Designing a nanobody against an Rrf2 family regulator

The target is an Rrf2 family transcriptional regulator from Bacillales: MNSNFTIAVHSLVYLAYLPGHMASSEAIAHNVATNPARIRKVMSILRNSGFLKTKEGIRGGYMLGEDPEKITLGDVYEAIARGELQPNWQTGDPEQGCPVSSNTQSVMDYIFKEAEDTYASFLYQFTVASVLQKIKAGV

The starting nanobody, numbered sequentially rather than by an antibody scheme: QLQLVESGGGLVQAGGSMRLSCAASRNFDYYVVGWHRQAPGKQRELVAKIFAQRTSYADSVKGRFTISRDNTKNTVYLQMNSLKVEDTAVYYCAALDVRTDEEYWGQGTQVTVSS

Computed backbone of the complex, before any changes:
Amino acid sequence: MNSNFTIAVHSLVYLAYLPGHMASSEAIAHNVATNPARIRKVMSILRNSGFLKTKEGIRGGYMLGEDPEKITLGDVYEAIARGELQPNWQTGDPEQGCPVSSNTQSVMDYIFKEAEDTYASFLYQFTVASVLQKIKAGV
Amino acid sequence: QLQLVESGGGLVQAGGSMRLSCAASRNFDYYVVGWHRQAPGKQRELVAKIFAQRTSYADSVKGRFTISRDNTKNTVYLQMNSLKVEDTAVYYCAALDVRTDEEYWGQGTQVTVSS
């Protein structure tokens, strides 16, 4: 599983936890336990996807661009991780007459596409806010 | 390189409807796709955008336009209802790769609304 997804979710939940919904890349990196350069890369994707804004100046940083109840884990998965569930399937020969050799990869590609759609669909049931609420409940 | 091809533009009477299509040359699951328009003598403006299940609209088109996506066809649509003369413009499809920050544009399609 892509660790960028885990970092993205953690970062968004941390921002939602903070009273002002804002933190520097250094503060986020400290909370996530990773380096600021890694955080800036992940935050760039989240900003491009509409989940974050930047604020310039001495009090600048990253802030939520959307209500935490409106950001699902499925949304985050689409932005940062979609496609990574697919195996790197390199078997068979599409030019062979044997239907197993020529068709197995395409059938398996279809099956894994369906599996990834199911996985993403499940993640749409959870929001950044719902994750934060579970944390606050002490589970 | 992502290629975008718009279609569906043309002439329509005020009050009518029209559907624009933006077909992508490959998978666009992690792209923000938007429709922009540029009326004569005006700056290009964002009309609608879609990413995954999330949509947004310019105030001037809310309730009249609907953006949608068919990932099986790598195509984004703009359904335009209750068209007004001020909707006359060249409409452009644009896609932003959220992971690389690269932006791609279609060639544009003319929409003309006559009274």
């Amino acid at each position: 599983m892509n660790s960028n997804f885990t970092i993205a979710v953690h970062s968004l939940v941390y921002l939602a936890y903070l009273p002002g919904h804002m933190a520097s890349s250094e503060a986020i990196a400290h909370n996530v336990a990773t380096n600021p350069a890694r955080i800036r890369k992940v935050m760039s994707i989240l900003r491009n996807s509409g989940f974050l804004k930047t604020k310039e100046g001495i009090r600048g940083g990253y802030m939520l661009g959307e209500d935490p109840e409106k950001i699902t884990l499925g949304d985050v998965y689409e932005a940062i991780a979609r496609g990574e569930l697919q195996p790197n399937w390199q078997t068979g020969d599409p030019e062979q007459g044997c239907p197993v050799s020529s068709n197995t990869q395409s059938v398996m590609d279809y099956i894994f596409k369906e599996a990834e759609d199911t996985y993403a669909s499940f993640l749409y049931q959870f929001t950044v806010a719902s994750v934060l609420q579970k944390i606050k409940a002490g589970v | 390189q992502l290629q975008l091809v718009e279609s569906g533009g043309g002439l329509v009477q005020a009050g009518g409807s029209m559907r624009l299509s933006c077909a992508a040359s490959r998978n666009f699951d992690y792209y923000v796709v938007g429709w922009h328009r540029q009326a004569p003598g005006k700056q290009r403006e964002l009309v609608a955008k879609i990413f995954a299940q999330r949509t947004s609209y310019a105030d001037s088109v809310k309730g009249r336009f609907t953006i949608s996506r068919d990932n099986t066809k790598n195509t984004v649509y703009l359904q335009m209802n209750s068209l007004k003369v001020e909707d006359t413009a060249v409409y452009y499809c644009a896609a932003l790769d959220v992971r690389t920050d690269e932006e791609y544009w279609g060639q544009g399609t003319q929409v003309t609304v006559s009274s």

Both the structures and the verdicts on whether a swap strengthens, weakens or maintains binding are computed, not measured.

1. The first swap is R99N in CDR3. The arginine lies against target I45 and I80 and hydrogen-bonds to the target backbone at E78, A79 and R82. The variant is predicted to bind more weakly, so the starting design remains the current lead. No reliable bound arrangement emerges. Asparagine can donate hydrogen bonds too, but is probably too short to reach this helix end.

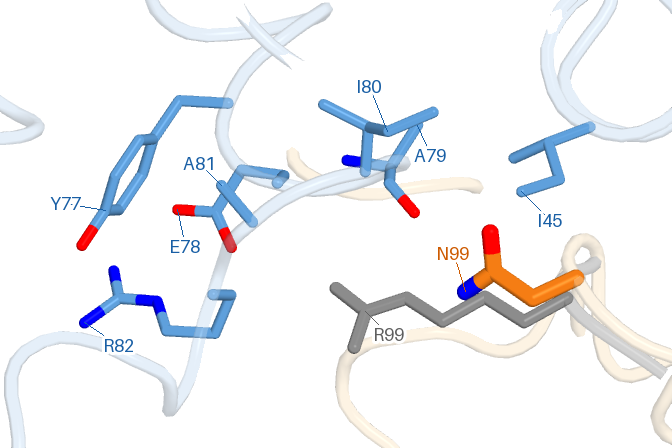
R99N overlaid on the earlier pose, with the old side chain gray, the new one orange, and target residues including I45, E78, A79 and R82 blue. The close-ups each come from a single predicted structure, whose polar contacts are dashed; the text counts only contacts that most of the models share.

2. This trial pairs A52V in CDR2 with V98I in CDR3. A52 touches target E78, while V98 rests against target N48 and S49 and hydrogen-bonds to N48 through its own backbone. The pair comes out behind in the prediction and is dropped. The variant's placement is uncertain. Both side chains grow, so crowding is plausible, but neither can be singled out.

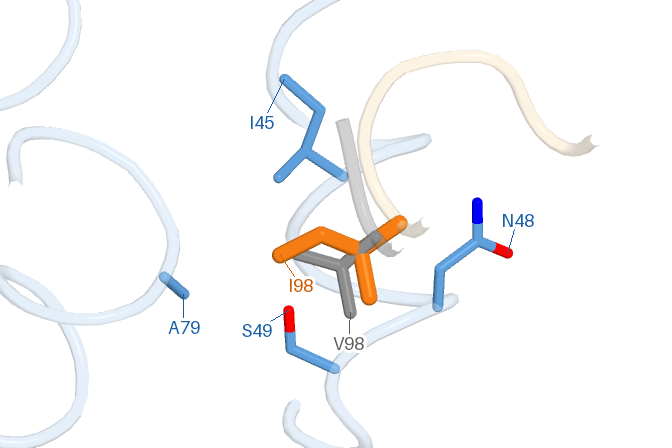
V98I beside target I45, N48, S49 and A79.

3. R99Y puts an aromatic ring in place of the arginine that bonds to the backbone of target E78, A79 and R82. The modelled interaction gets weaker, and arginine stays. The complex has no well-defined geometry. Tyrosine offers bulk, but its hydroxyl presumably cannot replace the charge and spread of donors in a guanidinium group.

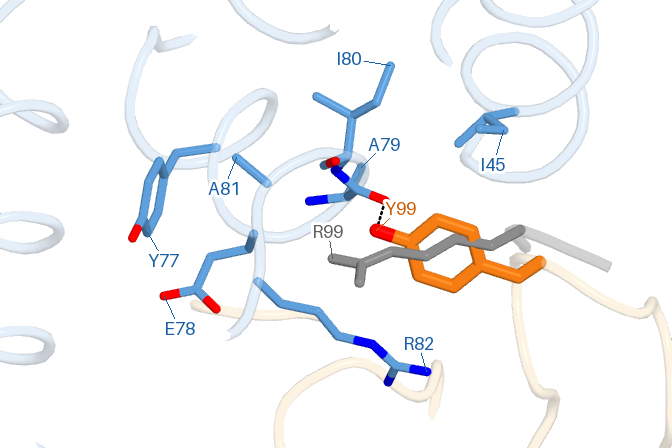
R99Y with target I45 and the stretch from Y77 to R82.

4. In CDR2, R54Y replaces an arginine that leans on target F51, forms salt bridges with target E66 and D75, and bonds to the backbone of target K70. The modelled interface deteriorates, and the swap is discarded. With no dependable pose to inspect, the cause is open: the lost charge may matter, or the rigid ring may fit poorly.

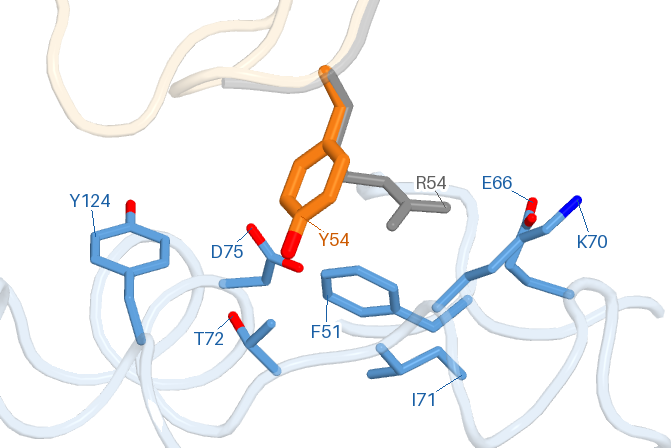
R54Y overlaid on the earlier pose, near target F51, E66, K70 and D75.

5. Next door, Q53R changes a glutamine that lies against target Y124. This variant is predicted to bind more tightly and becomes the current lead. Arginine keeps the same partner, so the contacts alone do not explain the gain. A positive group may suit the aromatic ring and the acidic surface nearby.

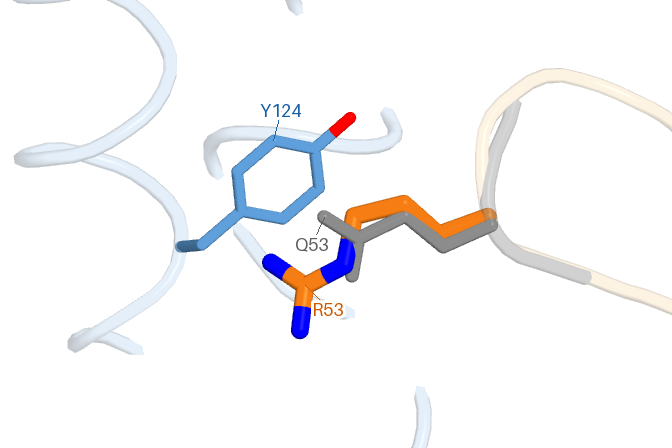
Q53R next to target Y124.

6. V98W puts a large indole where the binder's valine meets target N48 and S49. It comes out far behind in the prediction, and valine is retained. The nanobody no longer settles convincingly on the target. Since the backbone at position 98 sits close enough to bond to target N48, there is probably little room for tryptophan.

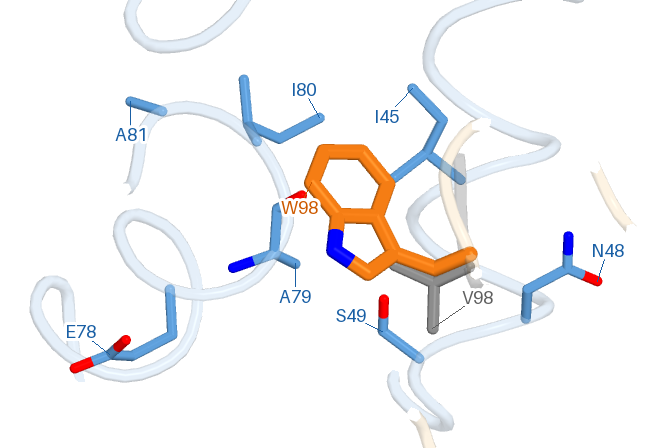
V98W overlaid on the earlier pose, among target I45, N48, S49 and A79.

7. V98D replaces that valine, against target N48 and S49, with a charged residue of similar size. The modelled interaction gets much weaker, leaving the current lead unchanged. Again the bound position is unresolved. Bulk is an unlikely cause this time; more plausibly, a carboxylate is costly to bury where valine fits without needing polar partners.

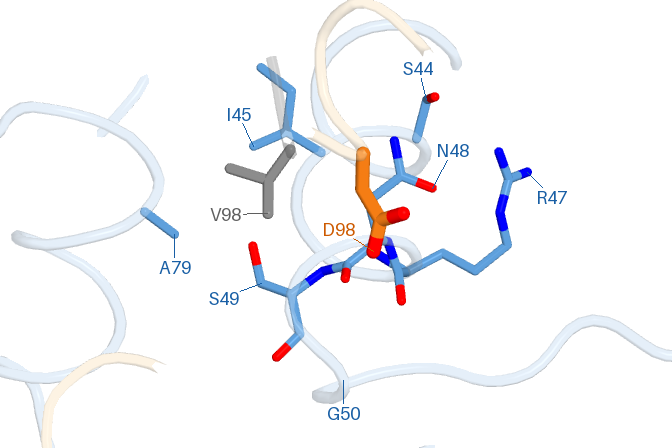
V98D overlaid on the earlier pose, with target S44, I45, N48 and S49.

8. V32N, in CDR1, changes a valine that only grazes target N48 and S49. The modelled interface improves, and the swap joins Q53R in the current lead. N32 hydrogen-bonds to the backbone of target N48, while binder Y30 now rests against target R82 and bonds to its backbone. The amide seems to turn a marginal contact into a specific one, perhaps also settling the loop.

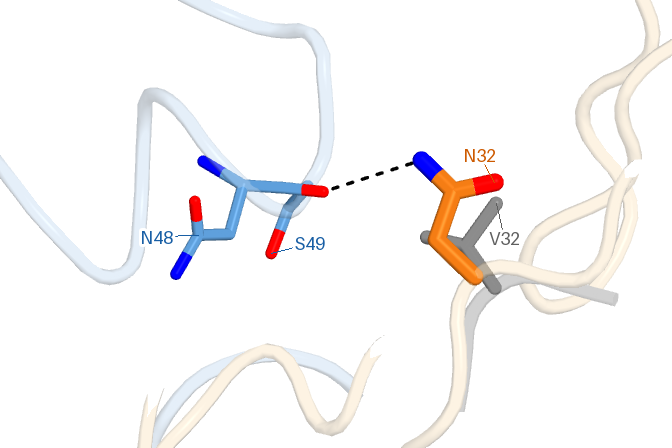
V32N facing target N48 and S49.

9. F51L trims the binder's CDR2 phenylalanine, which in the current lead contacts target S49 and A79. Predicted binding is essentially unchanged, and the swap is not adopted. Leucine keeps S49 but gives up A79. Binder Y30 and R54 lose their bonds to the backbone of target R82 and K70, respectively, and binder V98 slips off target S49. These particular contacts apparently contribute little, or their loss is offset.

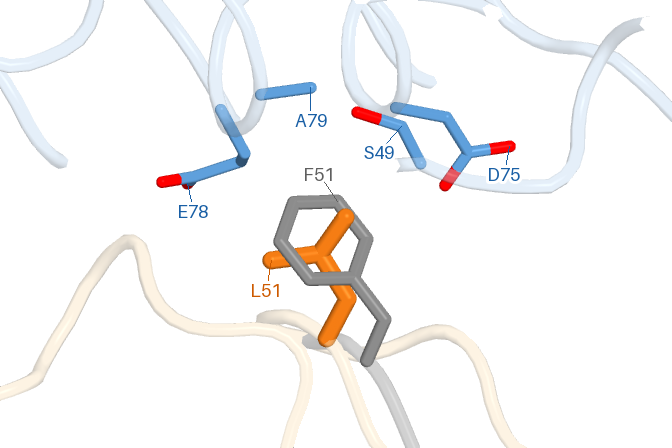
Binder F51L with target S49, D75, E78 and A79.

10. R54V puts a short hydrophobic residue in place of the arginine that touches target F51, pairs with target E66 and D75, and reaches the K70 backbone. The variant comes out ahead in the prediction and takes over as the current lead. The salt bridges and backbone bond vanish, yet valine still nestles against target F51, E66 and D75. Binder F51 gains contact with target F51 and E78, and binder A52 with target D75, although Y30 loses its bond to target R82 and R99 leaves target I80. A compact side chain may let CDR2 seat more closely, outweighing the salt bridges. That would also suggest that tyrosine's problem here is shape more than charge.

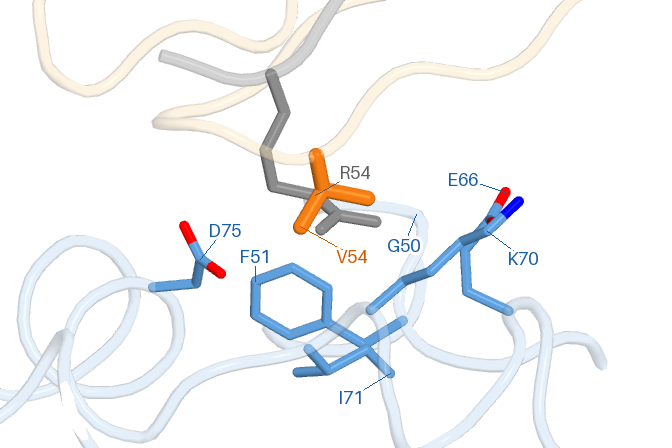
R54V among target F51, E66, K70 and D75.

11. R53L and R99Y are tried together. R53 lies on target Y124 and bonds through its backbone to target D75, while R99 holds the target backbone at E78, A79 and R82. The variant is predicted to bind far more weakly, and neither swap is kept. It has no trustworthy pose. R99Y is the natural suspect, given trial 3, but the effect of R53L cannot be separated.

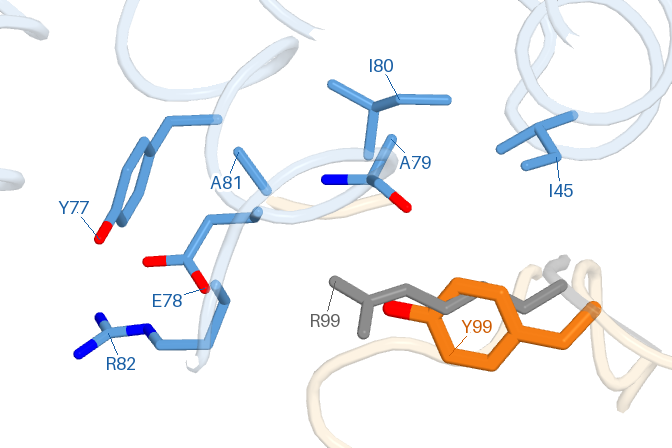
R99Y overlaid on the earlier pose, beside target I45, E78, A79 and R82.

12. F28L alters a CDR1 residue that makes no lasting contact with the target. The prediction comes out about level, and the current lead keeps phenylalanine. Leucine likewise finds no steady partner. Binder Y30 regains its bond to the backbone of target R82, another hint that this bond counts for little.

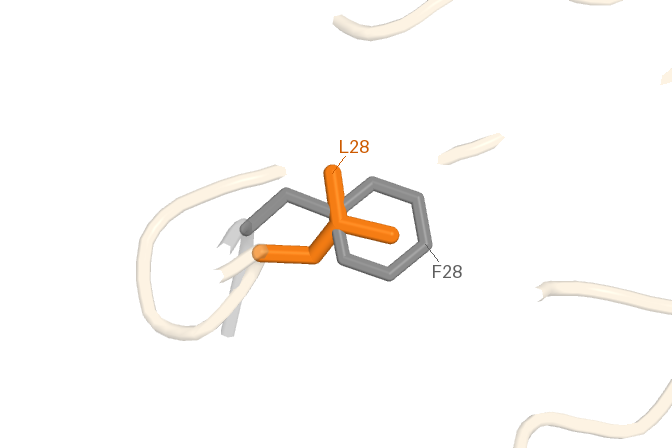
F28L, with no target residue near enough to be drawn.

13. L96T puts a smaller, polar residue where the CDR3 leucine presses against target N48. The modelled interface deteriorates sharply, so leucine stays. Threonine makes no consistent contact, and binder D101 also loses its hydrogen bond to N48. The leucine probably both covers N48 and helps hold CDR3 in position around it.

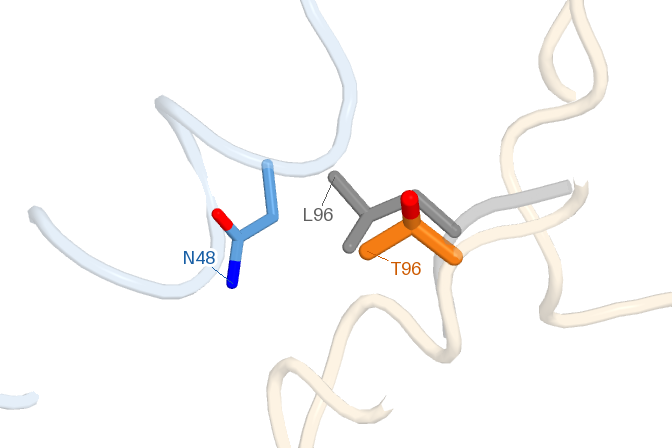
L96T near target N48.

14. R99S shortens the arginine that reaches the backbone of target E78, A79 and R82 to a serine. The modelled interaction gets much weaker, and the swap is set aside. No clear binding mode remains. As with asparagine and tyrosine, the likely problem is that serine lacks arginine's combination of reach, charge and hydrogen-bond donors.

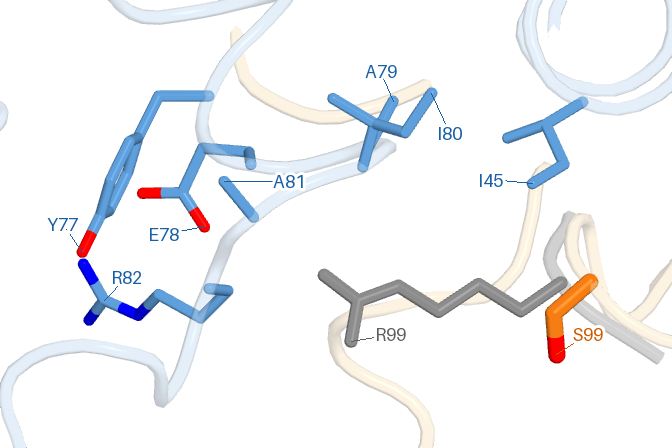
R99S with target I45, E78, A79 and R82.

15. N32Y exchanges the asparagine bonded to the backbone of target N48 for an aromatic residue. It comes out far behind in the prediction, and N32 is retained. The variant cannot be placed with confidence. Tyrosine probably both forfeits the amide's bond and overfills a space that accommodates valine or asparagine.

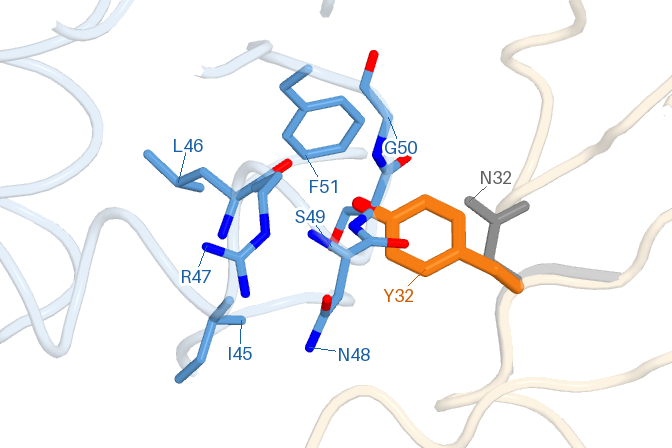
N32Y overlaid on the earlier pose, with target I45 through F51.

16. Y30T in CDR1 is combined with D97N in CDR3. Y30 only brushes target E78, and D97 is just as marginal against target N48. The pair is predicted to bind more tightly, and both swaps enter the current lead. T30 and N97 make the same glancing contacts, which leaves the gain unexplained. Loop shape or the removal of a negative charge could contribute, but neither swap can be credited alone.

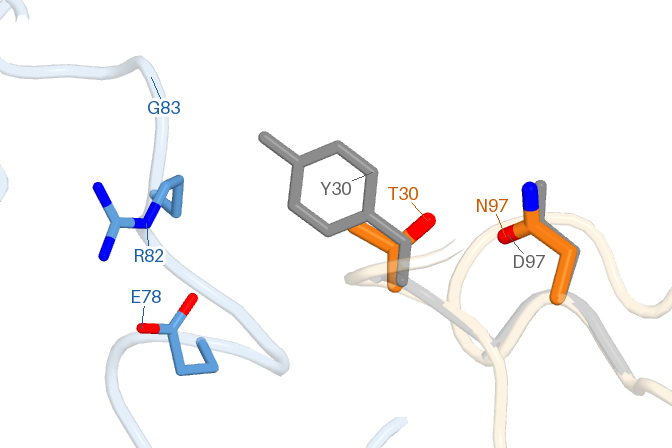
Y30T and D97N, with target E78, R82 and G83.

The best design overall carries Y30T, V32N, Q53R, R54V and D97N. Its interface is modelled with confidence, and it is predicted to bind far more tightly than the starting nanobody.

Its sequence: QLQLVESGGGLVQAGGSMRLSCAASRNFDTYNVGWHRQAPGKQRELVAKIFARVTSYADSVKGRFTISRDNTKNTVYLQMNSLKVEDTAVYYCAALNVRTDEEYWGQGTQVTVSS

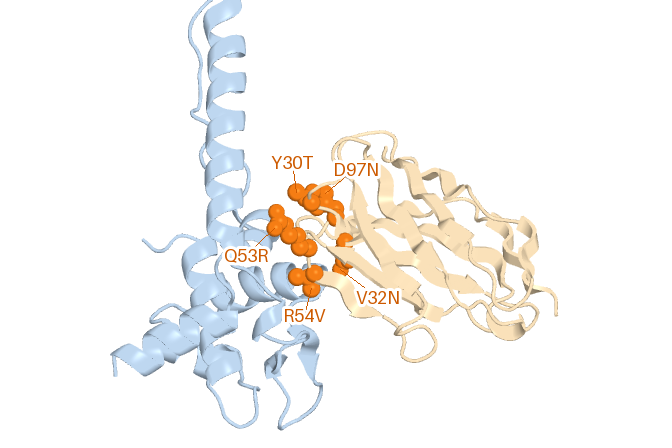
The whole final complex, with the target pale blue, the binder pale orange and side chains that differ from the start as orange spheres.

The predictions favor a binder that surrounds target N48. That calls for a small hydrogen-bonding residue such as asparagine at binder position 32, leucine at 96, and a compact, nonpolar valine at 98, with D101 adding a hydrogen bond. At 99 they favor arginine over every alternative tried, apparently for its reach to the target backbone at E78, A79 and R82.

In CDR2, they favor close packing against target F51, E66, D75 and E78. Valine is preferred at binder position 54 despite the acidic neighbours, alongside A52 and a hydrophobic residue at 51, where phenylalanine and leucine fare similarly. Arginine is preferred to glutamine at 53, beside target Y124. T30 and N97 are supported only as a pair.

The swaps to avoid, by these predictions, are large aromatics at binder positions 32, 54 and 98, an acidic residue at 98, a short polar one at 96, and the loss of arginine at 99.